Mutations in a minibinder designed against a bacterial KaiB domain-containing protein

The target was a bacterial KaiB domain-containing protein: MNARAPTIPGKKVPAGADTGIRLRLYVTGATSLSLRAMANIKSICVDYLHDLNPDLQIIDLYRDPSSARAKQIFAAPTLIKEFPLPSCRIIGDLSKKDRVLRSLGLPPPSPLTS

The starting design was a 72-residue minibinder: SDLDDEDFAEFLGEFLSREFPLLYEALIEEGFKFTKGKKKKDIKKALKKVGLDDEIISDVFENAYEALLENQ

Co-folded model of the target and the binder:
Amino acid sequence: MNARAPTIPGKKVPAGADTGIRLRLYVTGATSLSLRAMANIKSICVDYLHDLNPDLQIIDLYRDPSSARAKQIFAAPTLIKEFPLPSCRIIGDLSKKDRVLRSLGLPPPSPLTS
Amino acid sequence: SDLDDEDFAEFLGEFLSREFPLLYEALIEEGFKFTKGKKKKDIKKALKKVGLDDEIISDVFENAYEALLENQ
């Protein structure tokens, strides 16, 4: 498949599944673990999820305490996949990328250079 | 782990205050104290009281053990 997303207009419309992955990373300001989690999930989105059109939002629980989810998430940093189902939660700095991809329901990564 | 229950609670308190500050504050507000000799059962009860389920509690302990091994 040359292209899988309709967001690349031009020569051909690829035939493929239209998928999106909705990710929310909840953090508590700039703790060491939260900073590493932010860096790692951004890297994962670029390196492994670019074809899945990731919708990543980073939510700082210190800045958005009124979020309904914020009141239920004490164990930040926590990555939540809201979509596609089933949903999942991954706590910590997300440094073990094979484990993160498995938890998201994805195959282990190909050996790619960054 | 190499730490017995008597030492783990103090480490966990320091770890949570640094890396999981909302959880730490919730536990302190409920009156929990991370004193030497605090048993894992009591820590787990406190974590459940603030709203964590067993899977999340296991993950919190895993993160703490990983930090313990890295920071010794």
């Amino acid at each position: 498949m040359n292209a899988r997303a309709p967001t690349i207009p031009g020569k051909k419309v690829p035939a493929g599944a239209d998928t999106g992955i909705r990710l929310r990373l909840y953090v508590t300001g700039a703790t060491s673990l939260s900073l590493r989690a932010m860096a790692n999930i951004k890297s994962i989105c670029v390196d492994y999820l670019h074809d899945l059109n990731p919708d990543l939002q980073i939510i700082d629980l210190y800045r958005d305490p009124s979020s309904a989810r914020a009141k239920q998430i004490f164990a930040a940093p926590t990555l939540i996949k809201e979509f596609p189902l089933p949903s999942c939660r991954i706590i910590g700095d997300l440094s073990k990328k094979d484990r993160v991809l498995r938890s998201l329901g994805l195959p282990p990564p190909s050996p790619l250079t960054s | 782990s190499d730490l017995d229950d008597e030492d783990f609670a103090e480490f966990l308190g320091e770890f949570l205050s640094r890396e999981f500050p909302l959880l730490y504050e919730a536990l302190i507000e409920e009156g929990f104290k991370f004193t030497k000799g605090k048993k894992k059962k009591d820590i787990k009860k406190a974590l459940k009281k603030v709203g964590l389920d067993d899977e999340i509690i296991s993950d919190v302990f895993e993160n703490a053990y990983e930090a313990l091994l890295e920071n010794q």

All structures and binding outcomes described here were computed, not measured.

In round 1, p.Ile56Glu, applied to the starting design, strongly favored predicted binding. The starting design could not be placed reliably on the target, whereas the mutant docked with Glu56, in binder helix 4, against target Ile91. This contact alone did not explain so large a gain, although replacing a hydrophobic side chain with a charged one may have helped define the helix's orientation. The mutant became the template, the best design so far and the basis for further mutation.

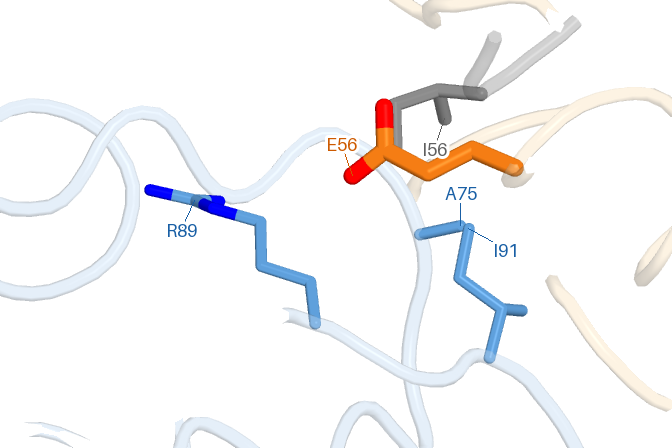
Binder mutation p.Ile56Glu, with the old side chain in gray, the new one in orange and target Ala75, Arg89 and Ile91 in blue. The close-ups each come from a single predicted structure, whose polar contacts are dashed; a bond that most other predictions lack is treated as absent in the text.

In round 2, the model indicated that p.Phe20Ser/p.Gly51Trp/p.Glu56Ser likely diminished binding greatly. In the template, loop residue Phe20 lay on a nonpolar patch formed by target Leu33, Ala75, Ala76, Pro77, Ile91 and Gly92, while binder Gly51 grazed target Phe74. The mutant had no dependable docked position. A small polar serine was probably a poor cover for the patch, but the bulky tryptophan or the loss of binder Glu56 could also have been responsible.

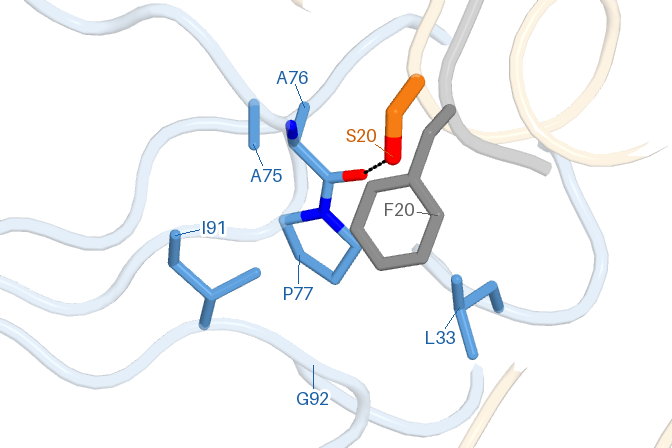
Binder mutation p.Phe20Ser with target Leu33, Ala75, Ala76, Pro77, Ile91 and Gly92.

Following p.Glu19Tyr/p.Phe20Trp/p.Leu22Tyr in round 3, the target was predicted to be bound far worse than by the template. Glu19, in binder helix 1, had hydrogen-bonded to the backbone of target Ser32 and Leu33, and Leu22, in binder helix 2, had rested on target Ile73 and Phe74. With three larger aromatic residues close together, no reliable complex emerged, possibly because of crowding and the missing carboxylate.

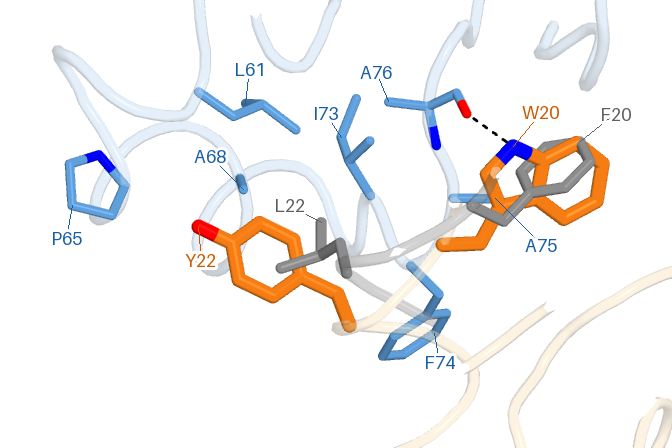
Binder mutations p.Phe20Trp/p.Leu22Tyr with target residues including Leu61, Ile73, Phe74 and Ala75.

Applied to the template in round 4, p.Leu12Met was roughly binding-neutral in the prediction. Neither side chain at this helix 1 position made a lasting contact with the target, consistent with a conservative exchange outside the interface. The mutation was not kept.

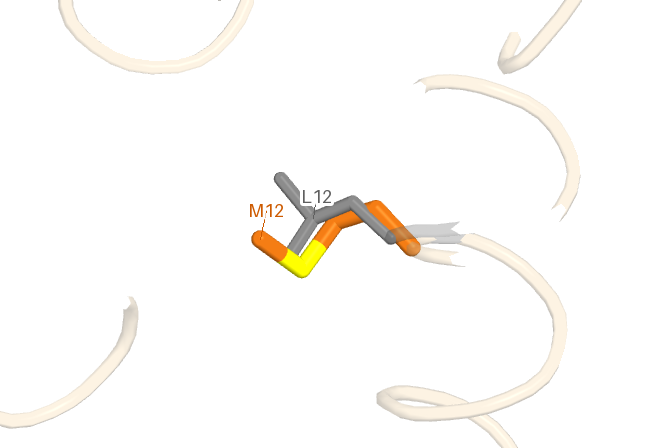
Binder mutation p.Leu12Met, with no target residue near enough to be drawn.

According to the model, p.Glu19Met in round 5 likely weakened binding severely. Methionine could not reproduce the glutamate's hydrogen bonds to the backbone of target Ser32 and Leu33, and the binder no longer docked in a defined way. Because this mutation stood alone, it suggested that binder Glu19 was a polar anchor that a nonpolar side chain of similar length could not replace.

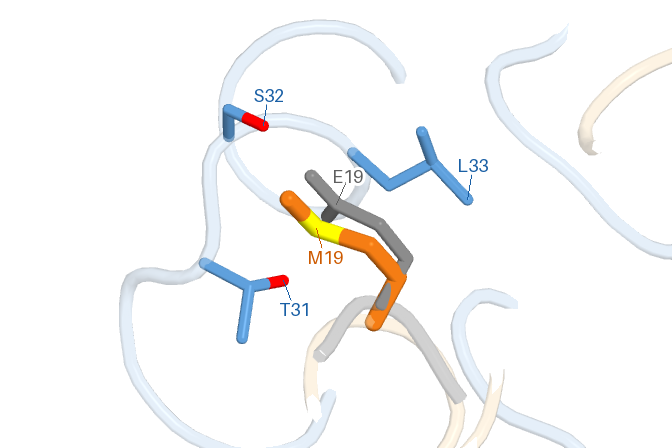
Binder mutation p.Glu19Met with target Thr31, Ser32 and Leu33.

After p.Arg18Lys/p.Phe20Asn/p.Val60Leu in round 6, binding was expected to be much poorer than with the template. Binder Arg18 had only brushed target Thr31, and binder Val60 had leaned on target Ile91 from helix 4. The mutant's placement was uncertain. Putting a polar asparagine on the nonpolar patch was a plausible cause, although its effect was not separated from those of the two conservative mutations.

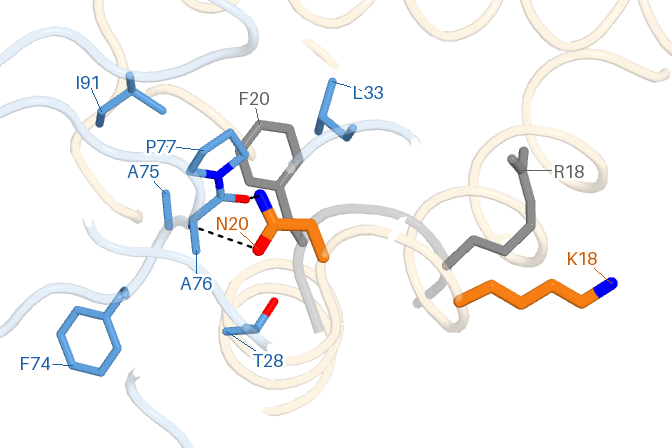
Binder mutations p.Arg18Lys/p.Phe20Asn with target residues including Thr28, Leu33, Ala75 and Ile91.

In round 7, introducing p.Arg18Glu/p.Glu19Leu/p.Glu56Asp into the template strongly disfavored predicted binding. No convincing docked arrangement remained. Like methionine, leucine at binder position 19 offered no side-chain oxygen to the target backbone, which may have been enough to account for the loss. The charge reversal near target Thr31 and the shorter acid beside target Ile91 may have added to it.

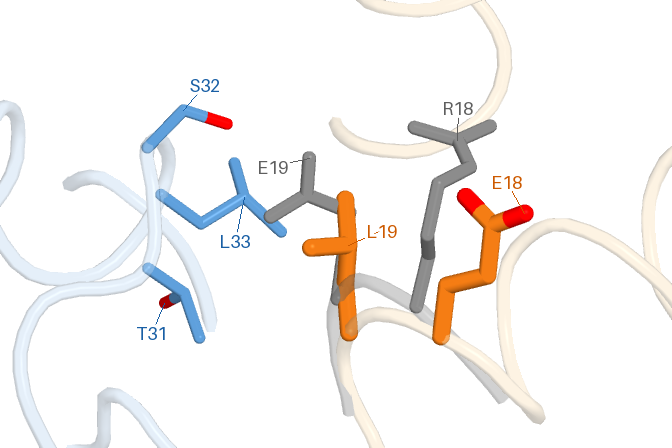
Binder mutations p.Arg18Glu/p.Glu19Leu with target Thr31, Ser32 and Leu33.

In round 8, the model suggested that p.Phe20Tyr/p.Asp59Tyr/p.Glu62Arg likely reduced binding sharply. Binder Asp59 and Glu62, both in helix 4, had formed salt bridges with target Arg99, and Asp59 had also hydrogen-bonded to the backbone of target Ile91. These interactions disappeared, although binder Tyr59 found hydrogen bonds to target Asp93 and Ser95 and binder Glu56 paired with target Arg89. Binder Arg62 scarcely reached target Lys96, binder Tyr20 covered less of the nonpolar patch, and binder Val60 and Asn63 lost contacts with target Ile91 and Asp93, respectively. Removing acids opposite a basic surface probably contributed to the result.

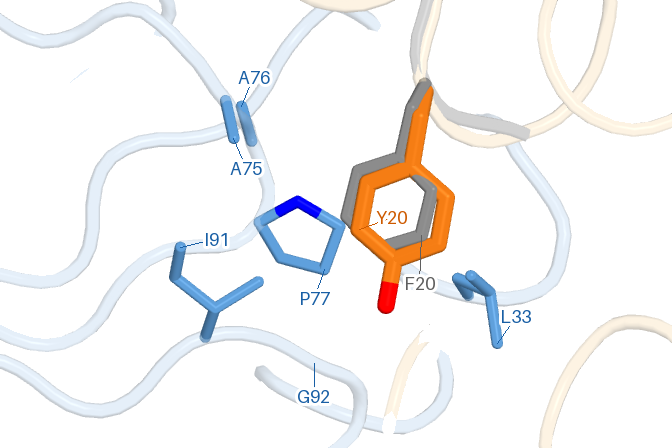
Binder mutation p.Phe20Tyr with target Leu33, Ala75, Ala76, Pro77, Ile91 and Gly92.

Following p.Glu25Asn/p.Ala26Asn/p.Leu47Met in round 9, the target was predicted to be bound better than by the template. None of the original residues had touched the target consistently, and neither did binder Asn25 or Met47. Asn26, in binder helix 2, formed a hydrogen bond to the backbone of target Phe74, which an alanine side chain could not do. Target Ala75 also exchanged its contact with binder Phe20 for one with binder Leu22. The new hydrogen bond was a possible explanation, but no mutation was tested alone. All three were carried into the new template.

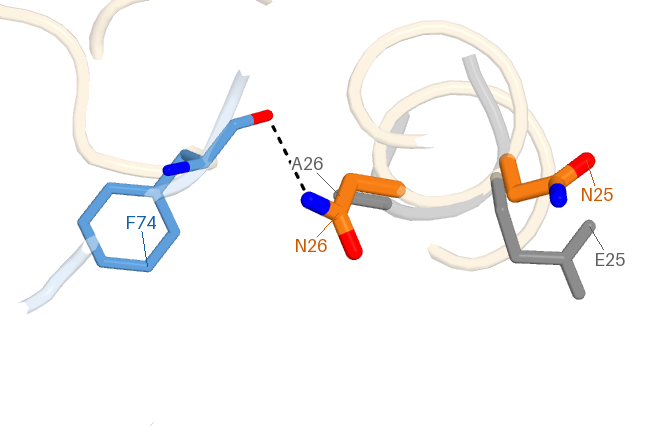
Binder mutations p.Glu25Asn/p.Ala26Asn with target Phe74.

Applied to this template in round 10, p.Glu19Asp/p.Ser58Pro/p.Val60Phe heavily disfavored modelled binding. The binder could no longer be positioned with confidence, and each mutation offered a possible reason. Aspartate kept the charge but may have been too short to reach the backbone of target Ser32 and Leu33. Proline, although at a noncontacting position, could have distorted helix 4, and phenylalanine could have crowded target Ile91.

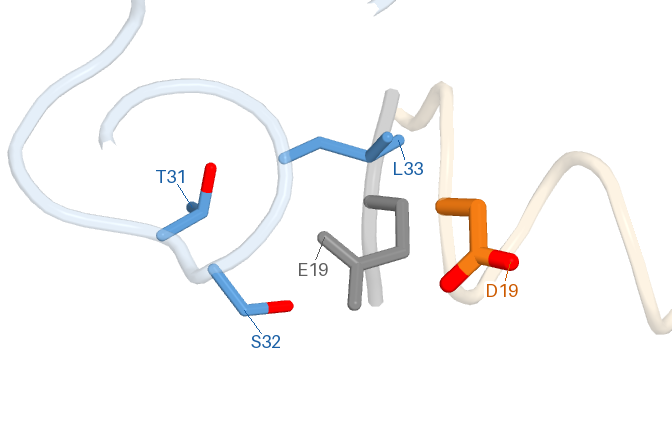
Binder mutation p.Glu19Asp with target Thr31, Ser32 and Leu33.

By the model's estimate, p.Leu52Val/p.Asp59Tyr/p.Glu66Gln in round 11 likely diminished binding by a wide margin. Binder loop residue Leu52 had nestled against target Phe74 and Ile91, whereas the shorter valine only skimmed target Phe74 and Arg89. Binder Tyr59 hydrogen-bonded to the target backbone at Asp93 instead of Ile91 and had no salt bridge to target Arg99. Neutral Gln66 likewise lost the binder's salt bridge to target Lys96. The hydrogen bonds of binder Glu19 also vanished, suggesting a disturbance that spread across the interface.

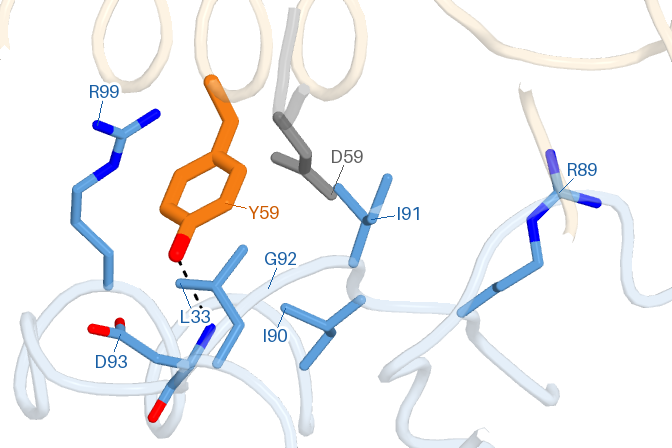
Binder mutation p.Asp59Tyr with target residues including Ile91, Gly92, Asp93 and Arg99.

With p.Glu19Gln/p.Gly51Ala/p.Glu62Lys in round 12, the target was expected to be bound less well than by the template. Binder Gln19 still hydrogen-bonded to target Ser32 and the Leu33 backbone, so an amide appeared to replace the acid in part. Binder Ala51 gained contact with target Phe74 and a backbone hydrogen bond to target Arg89, while binder Lys62 gave up a marginal contact with target Arg99. Other contacts formed as well, but binder Leu52 left target Phe74 and binder Asp59 left target Ile91, losses that may have outweighed the gains.

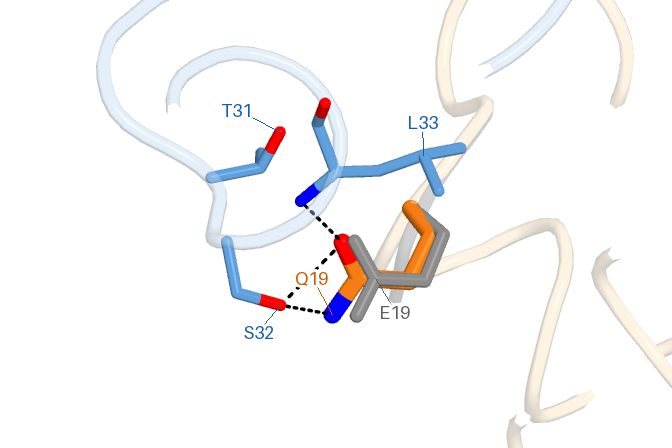
Binder mutation p.Glu19Gln with target Thr31, Ser32 and Leu33.

In round 13, p.Leu22Phe, made on the template, disfavored predicted binding. Leucine had fitted against target Ile73, Phe74 and Ala75. Of these, phenylalanine kept only Phe74 and reached instead to target Thr28, Leu61 and Ala68. The main-chain hydrogen bond between binder Leu23 and target Phe74 was lost, along with some packing by binder Glu19 and Phe20. The larger ring seemed to shift this segment off the target loop, indicating that shape mattered here as well as hydrophobicity.

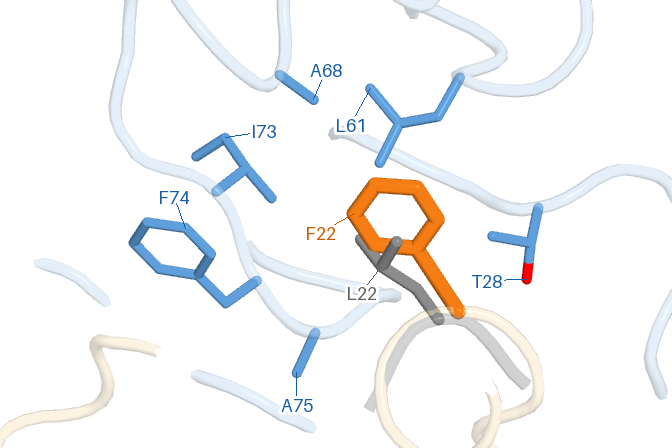
Binder mutation p.Leu22Phe with target Thr28, Leu61, Ala68, Ile73, Phe74 and Ala75.

In round 14, the model indicated that p.Leu22Ile/p.Asp59Ile/p.Asn63Asp likely caused a large drop in binding. Binder Ile22 moved to target Thr28 and Leu61, and binder Leu23 again lost its main-chain bond. Binder Ile59 touched target Ile91 and Arg99 without the former hydrogen bond or salt bridge. Binder Asn63 had hydrogen-bonded to the backbone of target Asp93, whereas aspartate placed a negative charge beside that acid, probably causing repulsion.

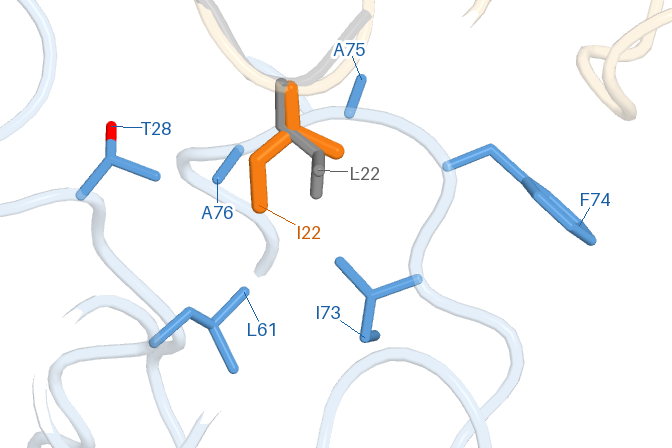
Binder mutation p.Leu22Ile with target Thr28, Leu61, Ile73, Phe74, Ala75 and Ala76.

Following p.Asp59Val in round 15, computed binding was weaker than that of the template. Valine stayed against target Ile91 but could neither bond to its backbone nor pair with target Arg99. Binder Glu19 and Phe20 also lost some packing, and new interactions of binder Gly51 and Glu56 with target Arg89 did not compensate. This single mutation suggested that position 59 needed its carboxylate, in agreement with the tyrosine and isoleucine variants.

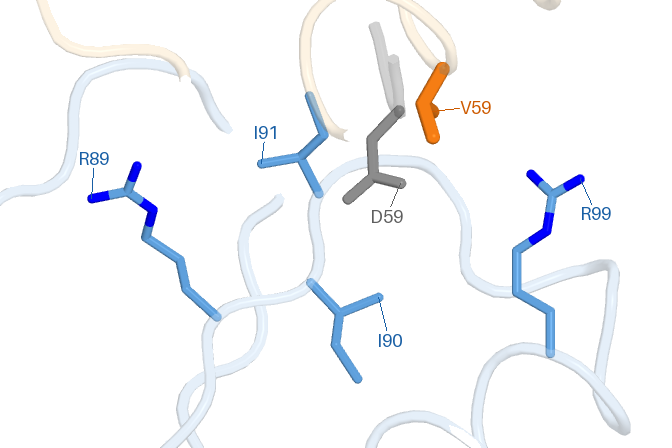
Binder mutation p.Asp59Val with target Arg89, Ile90, Ile91 and Arg99.

Applied to the template in round 16, p.Phe20Ile/p.Glu62Asp/p.Ala64Thr favored predicted binding. Binder Ile20 contacted target Leu33 and Ala75, a smaller footprint than that of phenylalanine but still a nonpolar one. Binder Asp62 formed a salt bridge with target Arg99, which the glutamate had only grazed in this template. Binder position 64 made no stable contact before or after. Better charge pairing may have contributed, although the individual effects were not resolved. This design became the template.

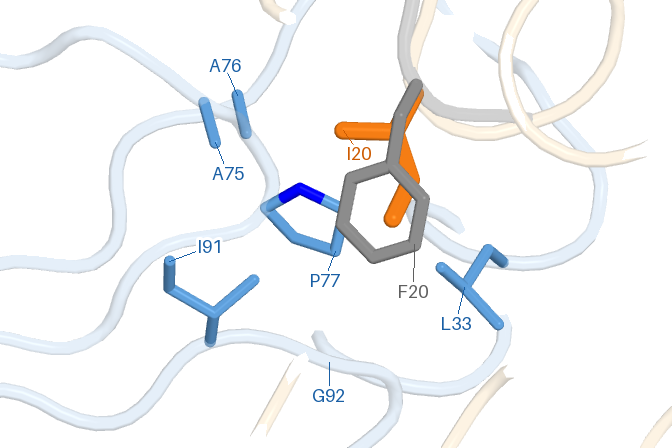
Binder mutation p.Phe20Ile with target Leu33, Ala75, Ala76, Pro77, Ile91 and Gly92.

According to the model, p.Glu30Lys in round 17 likely diminished binding. Neither residue at this helix 2 position engaged the target steadily, although binder Asn63 lost a hydrogen bond to the backbone of target Ile91. Direct contacts did not explain the effect of the charge reversal, and the template was retained.

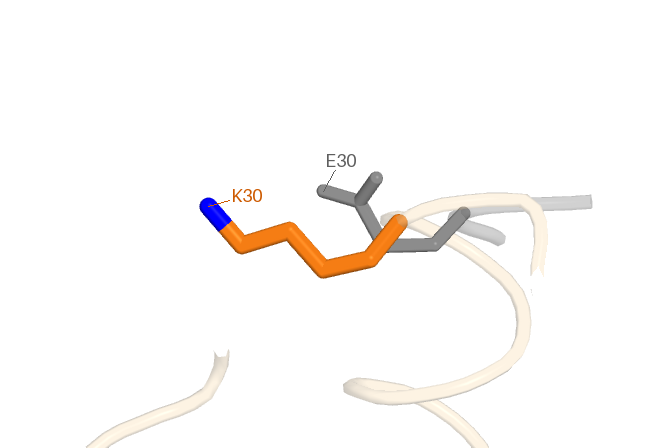
Binder mutation p.Glu30Lys, with no target residue near enough to be drawn.

The best design overall came from round 16 and carried p.Phe20Ile/p.Glu25Asn/p.Ala26Asn/p.Leu47Met/p.Ile56Glu/p.Glu62Asp/p.Ala64Thr. Its interface was modelled with confidence, and it was predicted to bind far better than the starting design.

Its sequence was: SDLDDEDFAEFLGEFLSREIPLLYNNLIEEGFKFTKGKKKKDIKKAMKKVGLDDEEISDVFDNTYEALLENQ

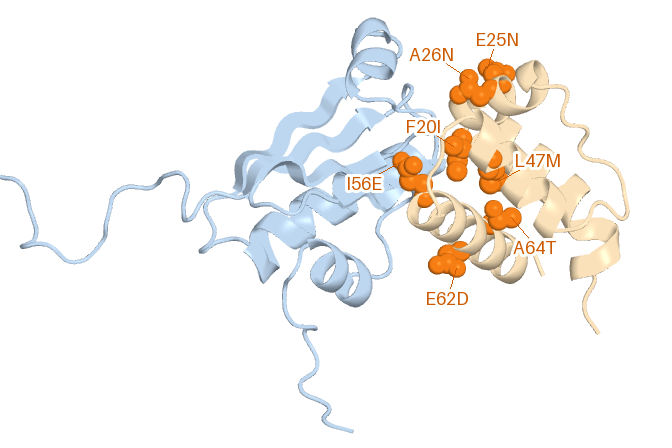
The whole final complex, with the target in pale blue, the binder in pale orange and side chains that differ from the start as orange spheres.

Taken together, the predictions favored a binder with a nonpolar center secured by hydrogen bonds to the target backbone. Binder Phe15 and Ile20 covered target Leu33, binder Leu22, Leu23, Val50 and Leu52 gathered around the target loop from Ile73 to Ala75, and binder Leu52 and Val60 met target Ile91. The target backbone was engaged at Ser32 and Leu33 by binder Glu19, at Phe74 by binder Asn26 and the Leu23 main chain, at Ile91 by binder Asp59 and Asn63, and at Asp93 by binder Asn63. An acidic helix 4 was also favored, with binder Glu56, Asp62 and Glu66 paired with target Arg89, Arg99 and Lys96, respectively.

The clearest predicted preferences in the binder came from single mutations: glutamate at positions 19 and 56, aspartate at 59, leucine over phenylalanine at 22, and glutamate over lysine at 30. Less directly, the combined mutations favored isoleucine or phenylalanine at binder position 20. They argued against polar or larger residues there, a shorter side chain at 52, extra bulk at 60, a positive charge at 62, an acid at 63 and proline within helix 4.